# Reshaping a minibinder's contact helix against an NTP pyrophosphohydrolase

The starting design was an 87-residue helical minibinder that laid its first helix across a Bacillota protein from the NTP pyrophosphohydrolases, a group that includes oxidative damage repair enzymes. Nothing here was measured; all structures and outcomes are computed predictions.

Target sequence: MELWDGYNENEEKIGVDIVRGEKISKGILHAVVDVIVYHEDGTFLLMQRDWNKPNKPGLWEAGASGNVVKGEEFLDAAKRELFEETGIKANNLELIYTIKKVEKNTFYKMYTCRCNIKKDSIILQDGETIDYKWVTKNELINLIDSDNFVSPDKSKLLQFIEVL

Starting binder: QTYLFQLATSAAVVAAHFLQKNGGNKEDVRIAKKGLERLKKMAEENPDAEFEVKEEDEEEFGKDGVEFLKALKKAMKEAKEAAAAAQ

Structure prediction before any mutation:
Amino acid sequence: MELWDGYNENEEKIGVDIVRGEKISKGILHAVVDVIVYHEDGTFLLMQRDWNKPNKPGLWEAGASGNVVKGEEFLDAAKRELFEETGIKANNLELIYTIKKVEKNTFYKMYTCRCNIKKDSIILQDGETIDYKWVTKNELINLIDSDNFVSPDKSKLLQFIEVL
Amino acid sequence: QTYLFQLATSAAVVAAHFLQKNGGNKEDVRIAKKGLERLKKMAEENPDAEFEVKEEDEEEFGKDGVEFLKALKKAMKEAKEAAAAAQ
């Protein structure tokens, strides 16, 4: 049984436990972390979601993402999810923006990770990620608008890529 | 170089924070890009220069834009310190 901390709309813990998979009461949010991976050669890491995932199976997303578990700090969750889903050990994650989806009882903490790793060193996570690729900025811009790509907020992702 | 890559990434993060705070409309995006271009030009032409925020910048960038420029100045200083510490 995986537990999440409950937050209010101001990102403050309210002392309520959320059981993963159970309905979340109105006004209570859980946290998700998302990590956009940017290589020093100007390319971005995309990961393909496993076909067995309950949400958005087989779709591509930028980097890694996952739920913040009870008692975990956002930055630590971001590092853990990045490592679990890609094998990348991050030392330079920076928060870029927060997205609130109150109607989905969720807020997203969006981080960027710059790296210079060997591009064939990605390690897929069984049940979570089934493929990866590195794409240029222009390739990512084109993919963002497609039905094969998922993001908490495609507009904010595009905005960040344009200033990078 | 590693310094310029680190600076560009850190500056983009500062820009993202500015856009998040101010709503990210076309004018905000224009201001962010303008500040980033100024930083990039200066860093590439003279890595020893300090990023300057001038009195007249408020006329062009507005109050929130000047705060953004000050954040870019801080990011440049921190990137220089990190590069120096890595030696």

Early in that helix, binder Phe5 lay against target Tyr38, His39, Glu40 and Arg114, and binder Gln6 and Thr9 also met Arg114. In the middle, binder Ala12, Val13 and Ala16 covered a largely hydrophobic target patch including Ile96, Phe160, Val163 and Leu164. Further along, binder His17 and Gln20 hydrogen-bonded to the target backbone at Leu95 and Thr98, respectively.

Each candidate was made from, and compared with, the parent sequence, meaning the best design up to that point.

## 1. Ser10→Ala and Gln20→Met

Ser10→Ala with Gln20→Met came out behind in the prediction and was not kept. Binder Ser10 had only grazed target Glu94, and alanine made no lasting contact. Met20 stayed on target Tyr97 and reached Lys156 and Gln159, but lacked the amide that had bonded to Thr98. Binder Phe5 also slipped off target Tyr38 and His39. Either substitution could have been responsible.

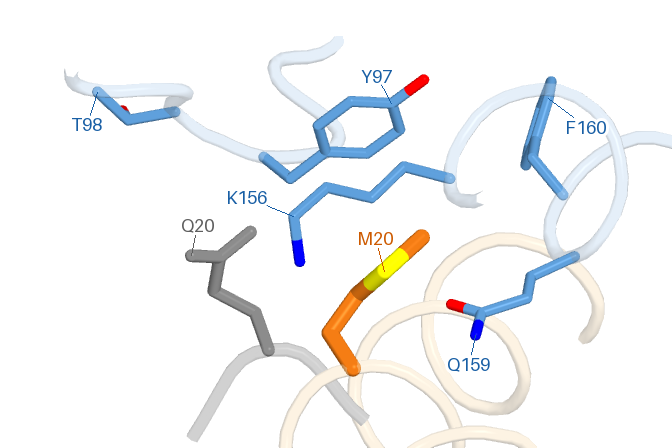
Gln20→Met, with the old side chain in gray, the new one in orange, and target Tyr97, Thr98, Lys156, Gln159 and Phe160 in blue. Dashes in these pictures mark polar contacts in a single prediction; the description keeps to bonds found in a majority of the models.

## 2. Gln20→Ala

On its own, Gln20→Ala reduced predicted binding. The short side chain gave up both the packing against target Tyr97 and the hydrogen bond to Thr98. A new bond from binder His17 to the backbone of target Ile96 apparently did not compensate, and the starting design remained the parent sequence.

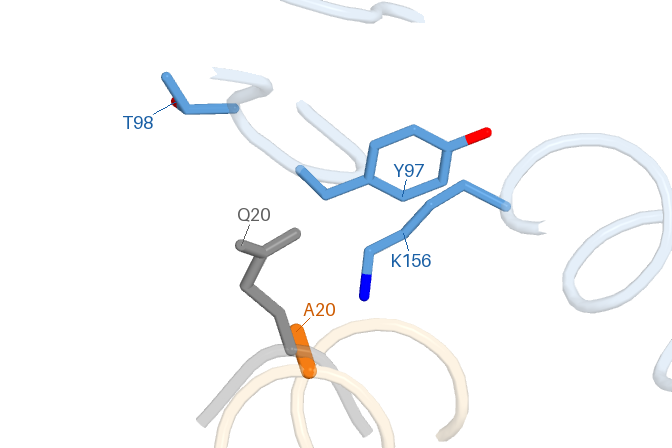
Gln20→Ala beside target Tyr97, Thr98 and Lys156.

## 3. His17→Trp

His17→Trp gave a poorer predicted binder and was dropped. Histidine had bonded to the backbone of target Leu95 and rested on Ile96, whereas tryptophan found no stable partner. The larger ring probably could not present its hydrogen-bond donor in the same place.

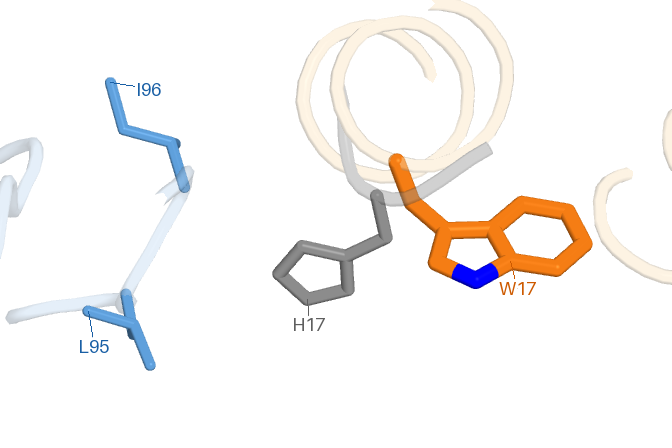
His17→Trp near target Leu95 and Ile96.

## 4. Ala8→Asn and Gln20→Ala

Combining Ala8→Asn with Gln20→Ala improved predicted binding, and this candidate became the parent sequence. Ala20 lost the bond to target Thr98 but this time touched Tyr97. Binder Ala16 moved from target Phe160 to Tyr97, while binder Val13 picked up Phe160.

Since Gln20→Ala alone had fallen behind, the comparison points to Asn8. Its contacts do not explain why, because neither residue at position 8 consistently touched the target.

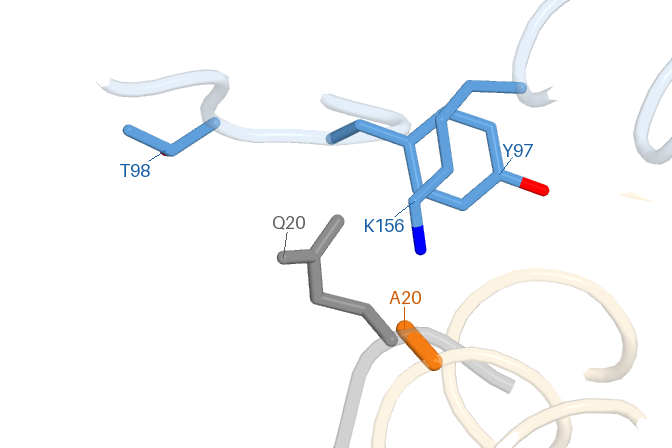
Gln20→Ala in this candidate, with target Tyr97, Thr98 and Lys156.

## 5. Phe5→Trp

The predicted effect of Phe5→Trp was strongly negative, so phenylalanine stayed. Tryptophan retained target Tyr38, Glu40 and Arg114 but lost His39. Further along, binder Ala16 and Ala20 left target Tyr97, and binder Leu19 left target Gln159. Extra bulk at one end may have disturbed the seating of the whole helix.

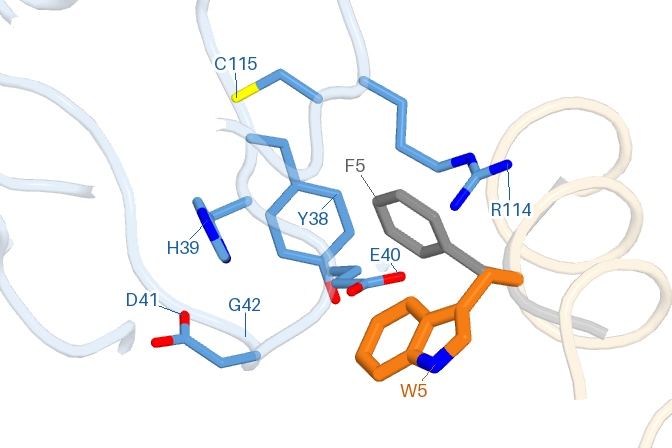
Phe5→Trp among target Tyr38, His39, Glu40 and Arg114.

## 6. Gln6→Glu, Thr9→Leu and Ala16→Gly

The candidate carrying Gln6→Glu, Thr9→Leu and Ala16→Gly came out far behind in the prediction and was discarded. Binder Gln6 and Thr9 had touched target Arg114, and binder Ala16 had touched target Tyr97, but the altered binder could not be placed reliably. Glycine tends to destabilize helices, although its effect cannot be separated from the others here.

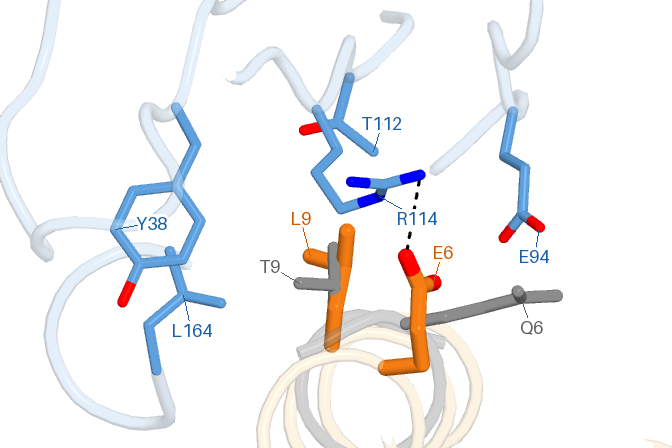
Thr9→Leu and Gln6→Glu, with target Tyr38, Glu94, Thr112, Arg114 and Leu164.

## 7. Ser10→Trp

Ser10→Trp was predicted to be very harmful and went no further. In the parent sequence, serine hydrogen-bonded to target Glu94, and tryptophan did the same while adding packing. However, binder Val13, Ala16 and Leu19 lost target Phe160, Tyr97 and Gln159, respectively. Accommodating the ring seems to have cost contacts further down the helix.

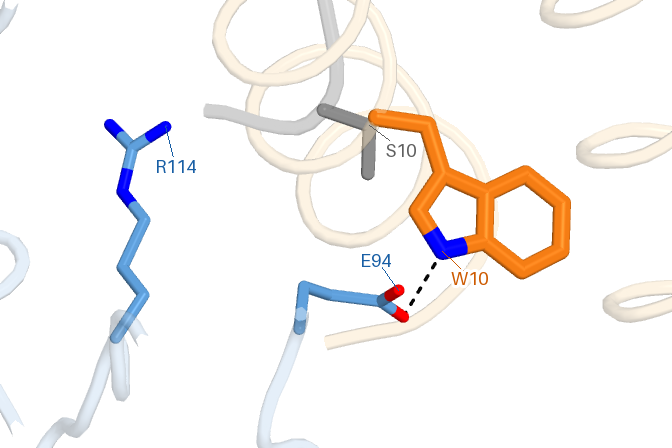
Ser10→Trp next to target Glu94 and Arg114.

## 8. Gln6→Tyr, Thr9→His and Ala83→Met

Together, Gln6→Tyr, Thr9→His and Ala83→Met made a better predicted binder, and all were carried forward. Where Thr9 had reached only target Arg114, His9 also met Tyr38, Thr112 and Cys113, and hydrogen-bonded to Thr112. Tyr6 kept the contact with target Arg114, binder Val13 and Ala16 regained target Ile96, and position 83 remained outside the interface.

Histidine's flat, polar ring plausibly suited these target strands by offering both packing and hydrogen bonding, but this candidate did not isolate its contribution.

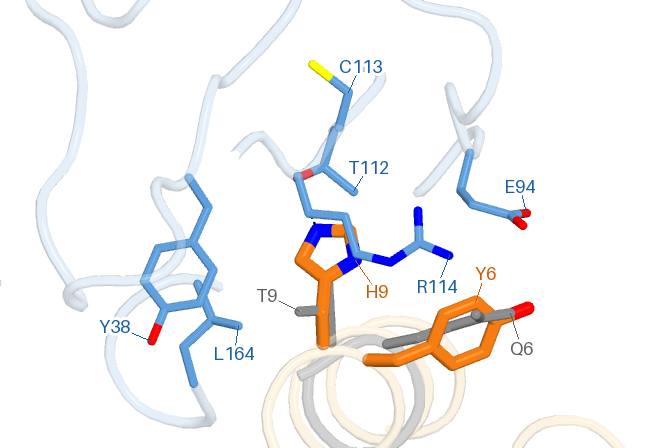
Thr9→His and Gln6→Tyr, with target residues including Tyr38, Thr112, Cys113 and Arg114.

## 9. Phe5→His, Tyr6→Met and His9→Thr

Phe5→His, Tyr6→Met and His9→Thr sharply reduced predicted binding, leaving the parent sequence in place. His5 and Met6 kept their predecessors' packing partners, but Thr9 touched only target Arg114 and lost the bond to Thr112. Binder Val13 and Ala16 also came off target Ile96. Position 9 is thus a natural suspect, though the other substitutions may have contributed.

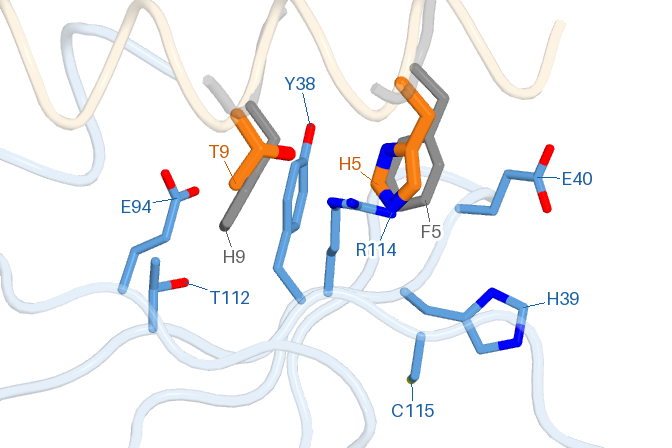
Phe5→His and His9→Thr near target Tyr38, His39, Glu40, Thr112 and Arg114.

## 10. His9→Gln, Ala20→Leu and Lys33→Gly

With His9→Gln, Ala20→Leu and Lys33→Gly, the design was a much poorer predicted binder and was set aside. The substitutions removed the ring bonded to target Thr112, added bulk beside target Tyr97, and put glycine in the second helix, where lysine had brushed target Glu162. No dependable model of the complex emerged to show which mattered.

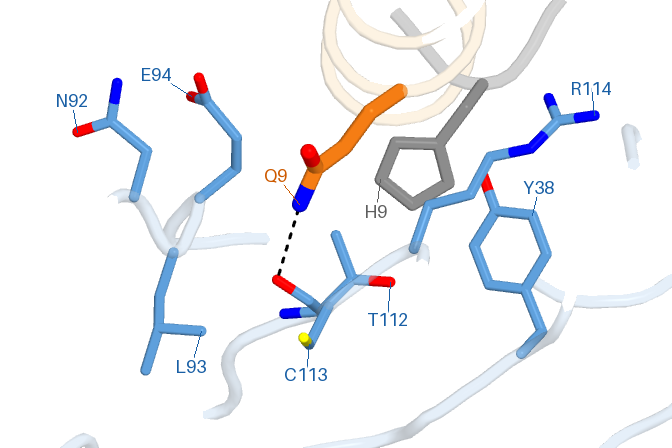
His9→Gln, with target Tyr38, Glu94, Thr112, Cys113 and Arg114.

## 11. Phe5→Lys and Ala16→Leu

Phe5→Lys plus Ala16→Leu had a strongly negative predicted effect, and neither was retained. The binder's placement became uncertain, so only the old contacts offer clues. Lysine may have been repelled by target Arg114, or leucine may have crowded the space where alanine met target Ile96, Tyr97 and Phe160.

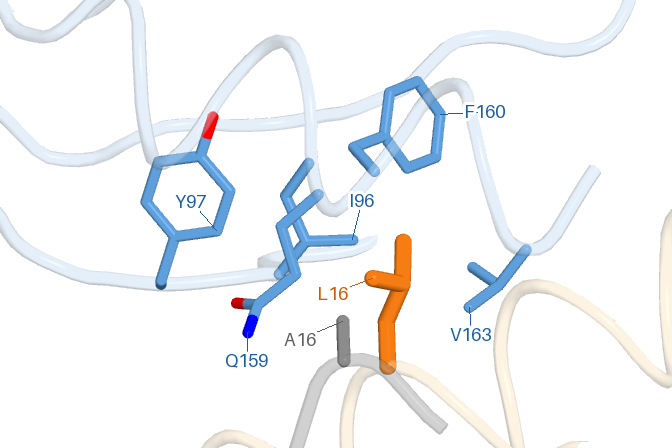
Ala16→Leu, with target Ile96, Tyr97, Gln159, Phe160 and Val163.

## 12. His9→Lys

The single substitution His9→Lys fell far behind in the prediction, so histidine stayed. It had nestled against target Tyr38, Thr112, Cys113 and Arg114, whereas the lysine variant had no convincing bound arrangement. A flexible, positive chain was probably a poor replacement for a compact ring beside an arginine.

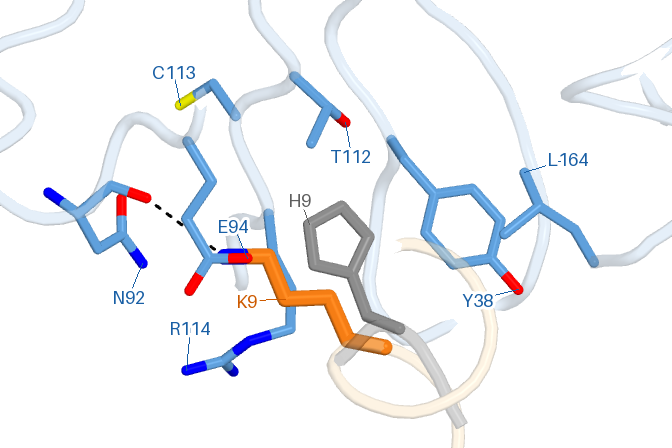
His9→Lys, with target Tyr38, Thr112, Cys113, Arg114 and Leu164.

## 13. Phe5→Asn

Phe5→Asn came out ahead in the prediction and entered the parent sequence. Asparagine gave up target His39 and Arg114, kept Tyr38 and Glu40, and added a hydrogen bond to the Glu40 backbone. Binder Thr2 also reached that glutamate, and binder His9 and Ser10 gained hydrogen bonds to target Arg114.

A small amide can pair with a loop's exposed backbone. These gains apparently outweighed the packing that binder Ala12, Ala16 and His17 lost with target Val163, Tyr97 and Ile96.

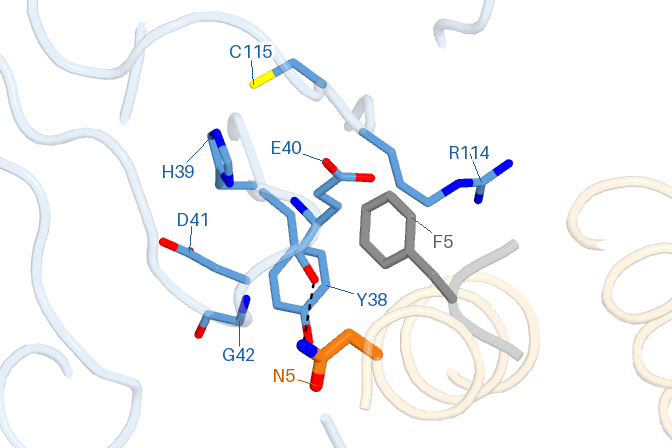
Phe5→Asn among target Tyr38, His39, Glu40 and Arg114.

## 14. Thr2→His and His9→Asp

Thr2→His with His9→Asp greatly reduced predicted binding and was rejected. His2 lost target Glu40. Asp9 formed a salt bridge with target Arg114 but surrendered Tyr38, Thr112, Cys113 and Leu164. The binder shifted, and its Asn5 lost the bond to the target backbone. Charge pairing seemingly could not offset these combined losses.

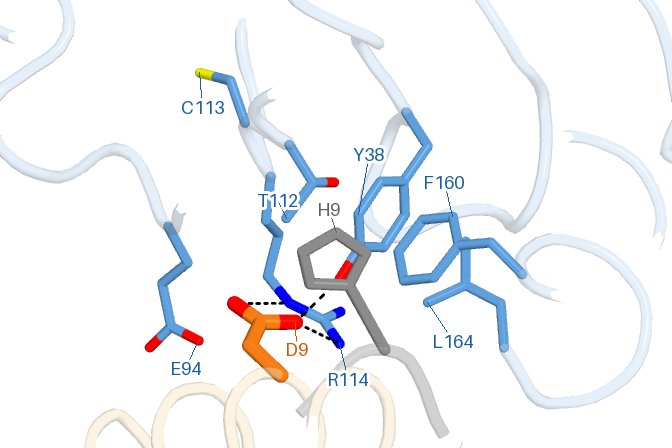
His9→Asp near target Tyr38, Thr112, Cys113, Arg114 and Leu164.

## 15. Tyr6→Gln

Tyr6→Gln, which restored the original residue, was predicted to be very harmful and was not adopted. Tyrosine had both lain against target Arg114 and hydrogen-bonded to it; glutamine kept only the packing. This suggests that a polar aromatic ring was a better partner for arginine's flat, charged end.

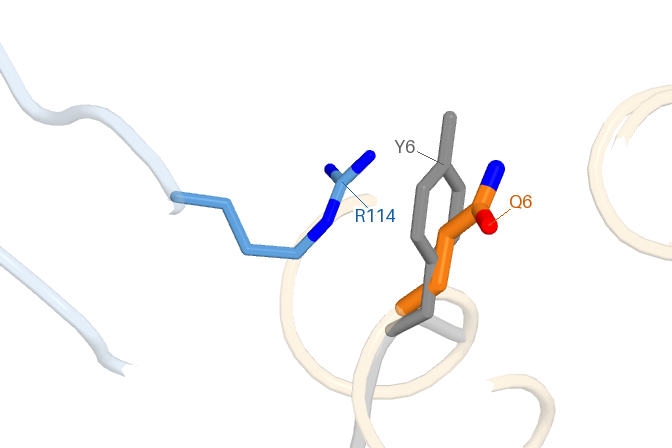
Tyr6→Gln beside target Arg114.

## The final design

Candidate 13 was the best overall and a far better predicted binder than the start. It carried Phe5→Asn, Gln6→Tyr, Ala8→Asn, Thr9→His, Gln20→Ala and Ala83→Met. Its interface was modelled with confidence, and binder Asn8 now rested against target Leu164.

Final binder: QTYLNYLNHSAAVVAAHFLAKNGGNKEDVRIAKKGLERLKKMAEENPDAEFEVKEEDEEEFGKDGVEFLKALKKAMKEAKEAMAAAQ

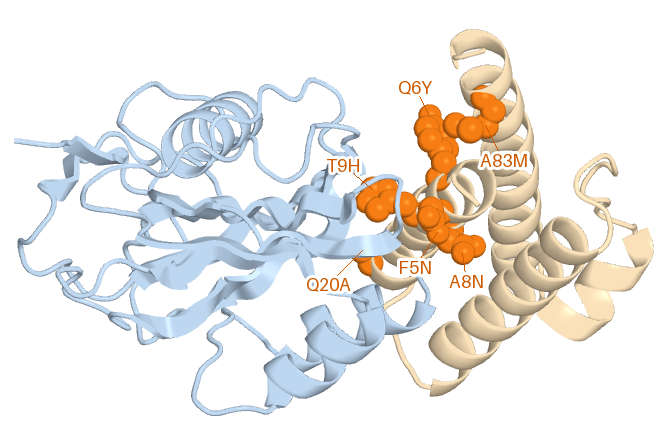
The final complex, with the target in pale blue, the binder in pale orange, and side chains that differ from the start as orange spheres.

## What this target wants from a binder

The predictions favor a helix that surrounds target Arg114 with hydrogen-bonding side chains: tyrosine at binder position 6, histidine at 9 and a small serine at 10. Single substitutions at each were very costly, and every candidate that replaced His9 fell far behind. At position 5, they favor a compact amide that reaches the backbone of target Glu40. Asparagine also appears helpful at 8, for less clear reasons.

Further along, the best model keeps the modest hydrophobic side chains of binder Ala12, Val13 and Ala16 over target Ile96, Phe160 and Leu164, with binder His17 bonded to the backbone of target Leu95. Neither Ala20 nor Met83 of the binder was shown to help by itself.

The predictions argue against tryptophan at binder positions 5, 10 or 17, against lysine at 9 and, less directly, against aspartate at 9 or replacing Ala16. They favor side chains that add local contacts while leaving the helix well seated.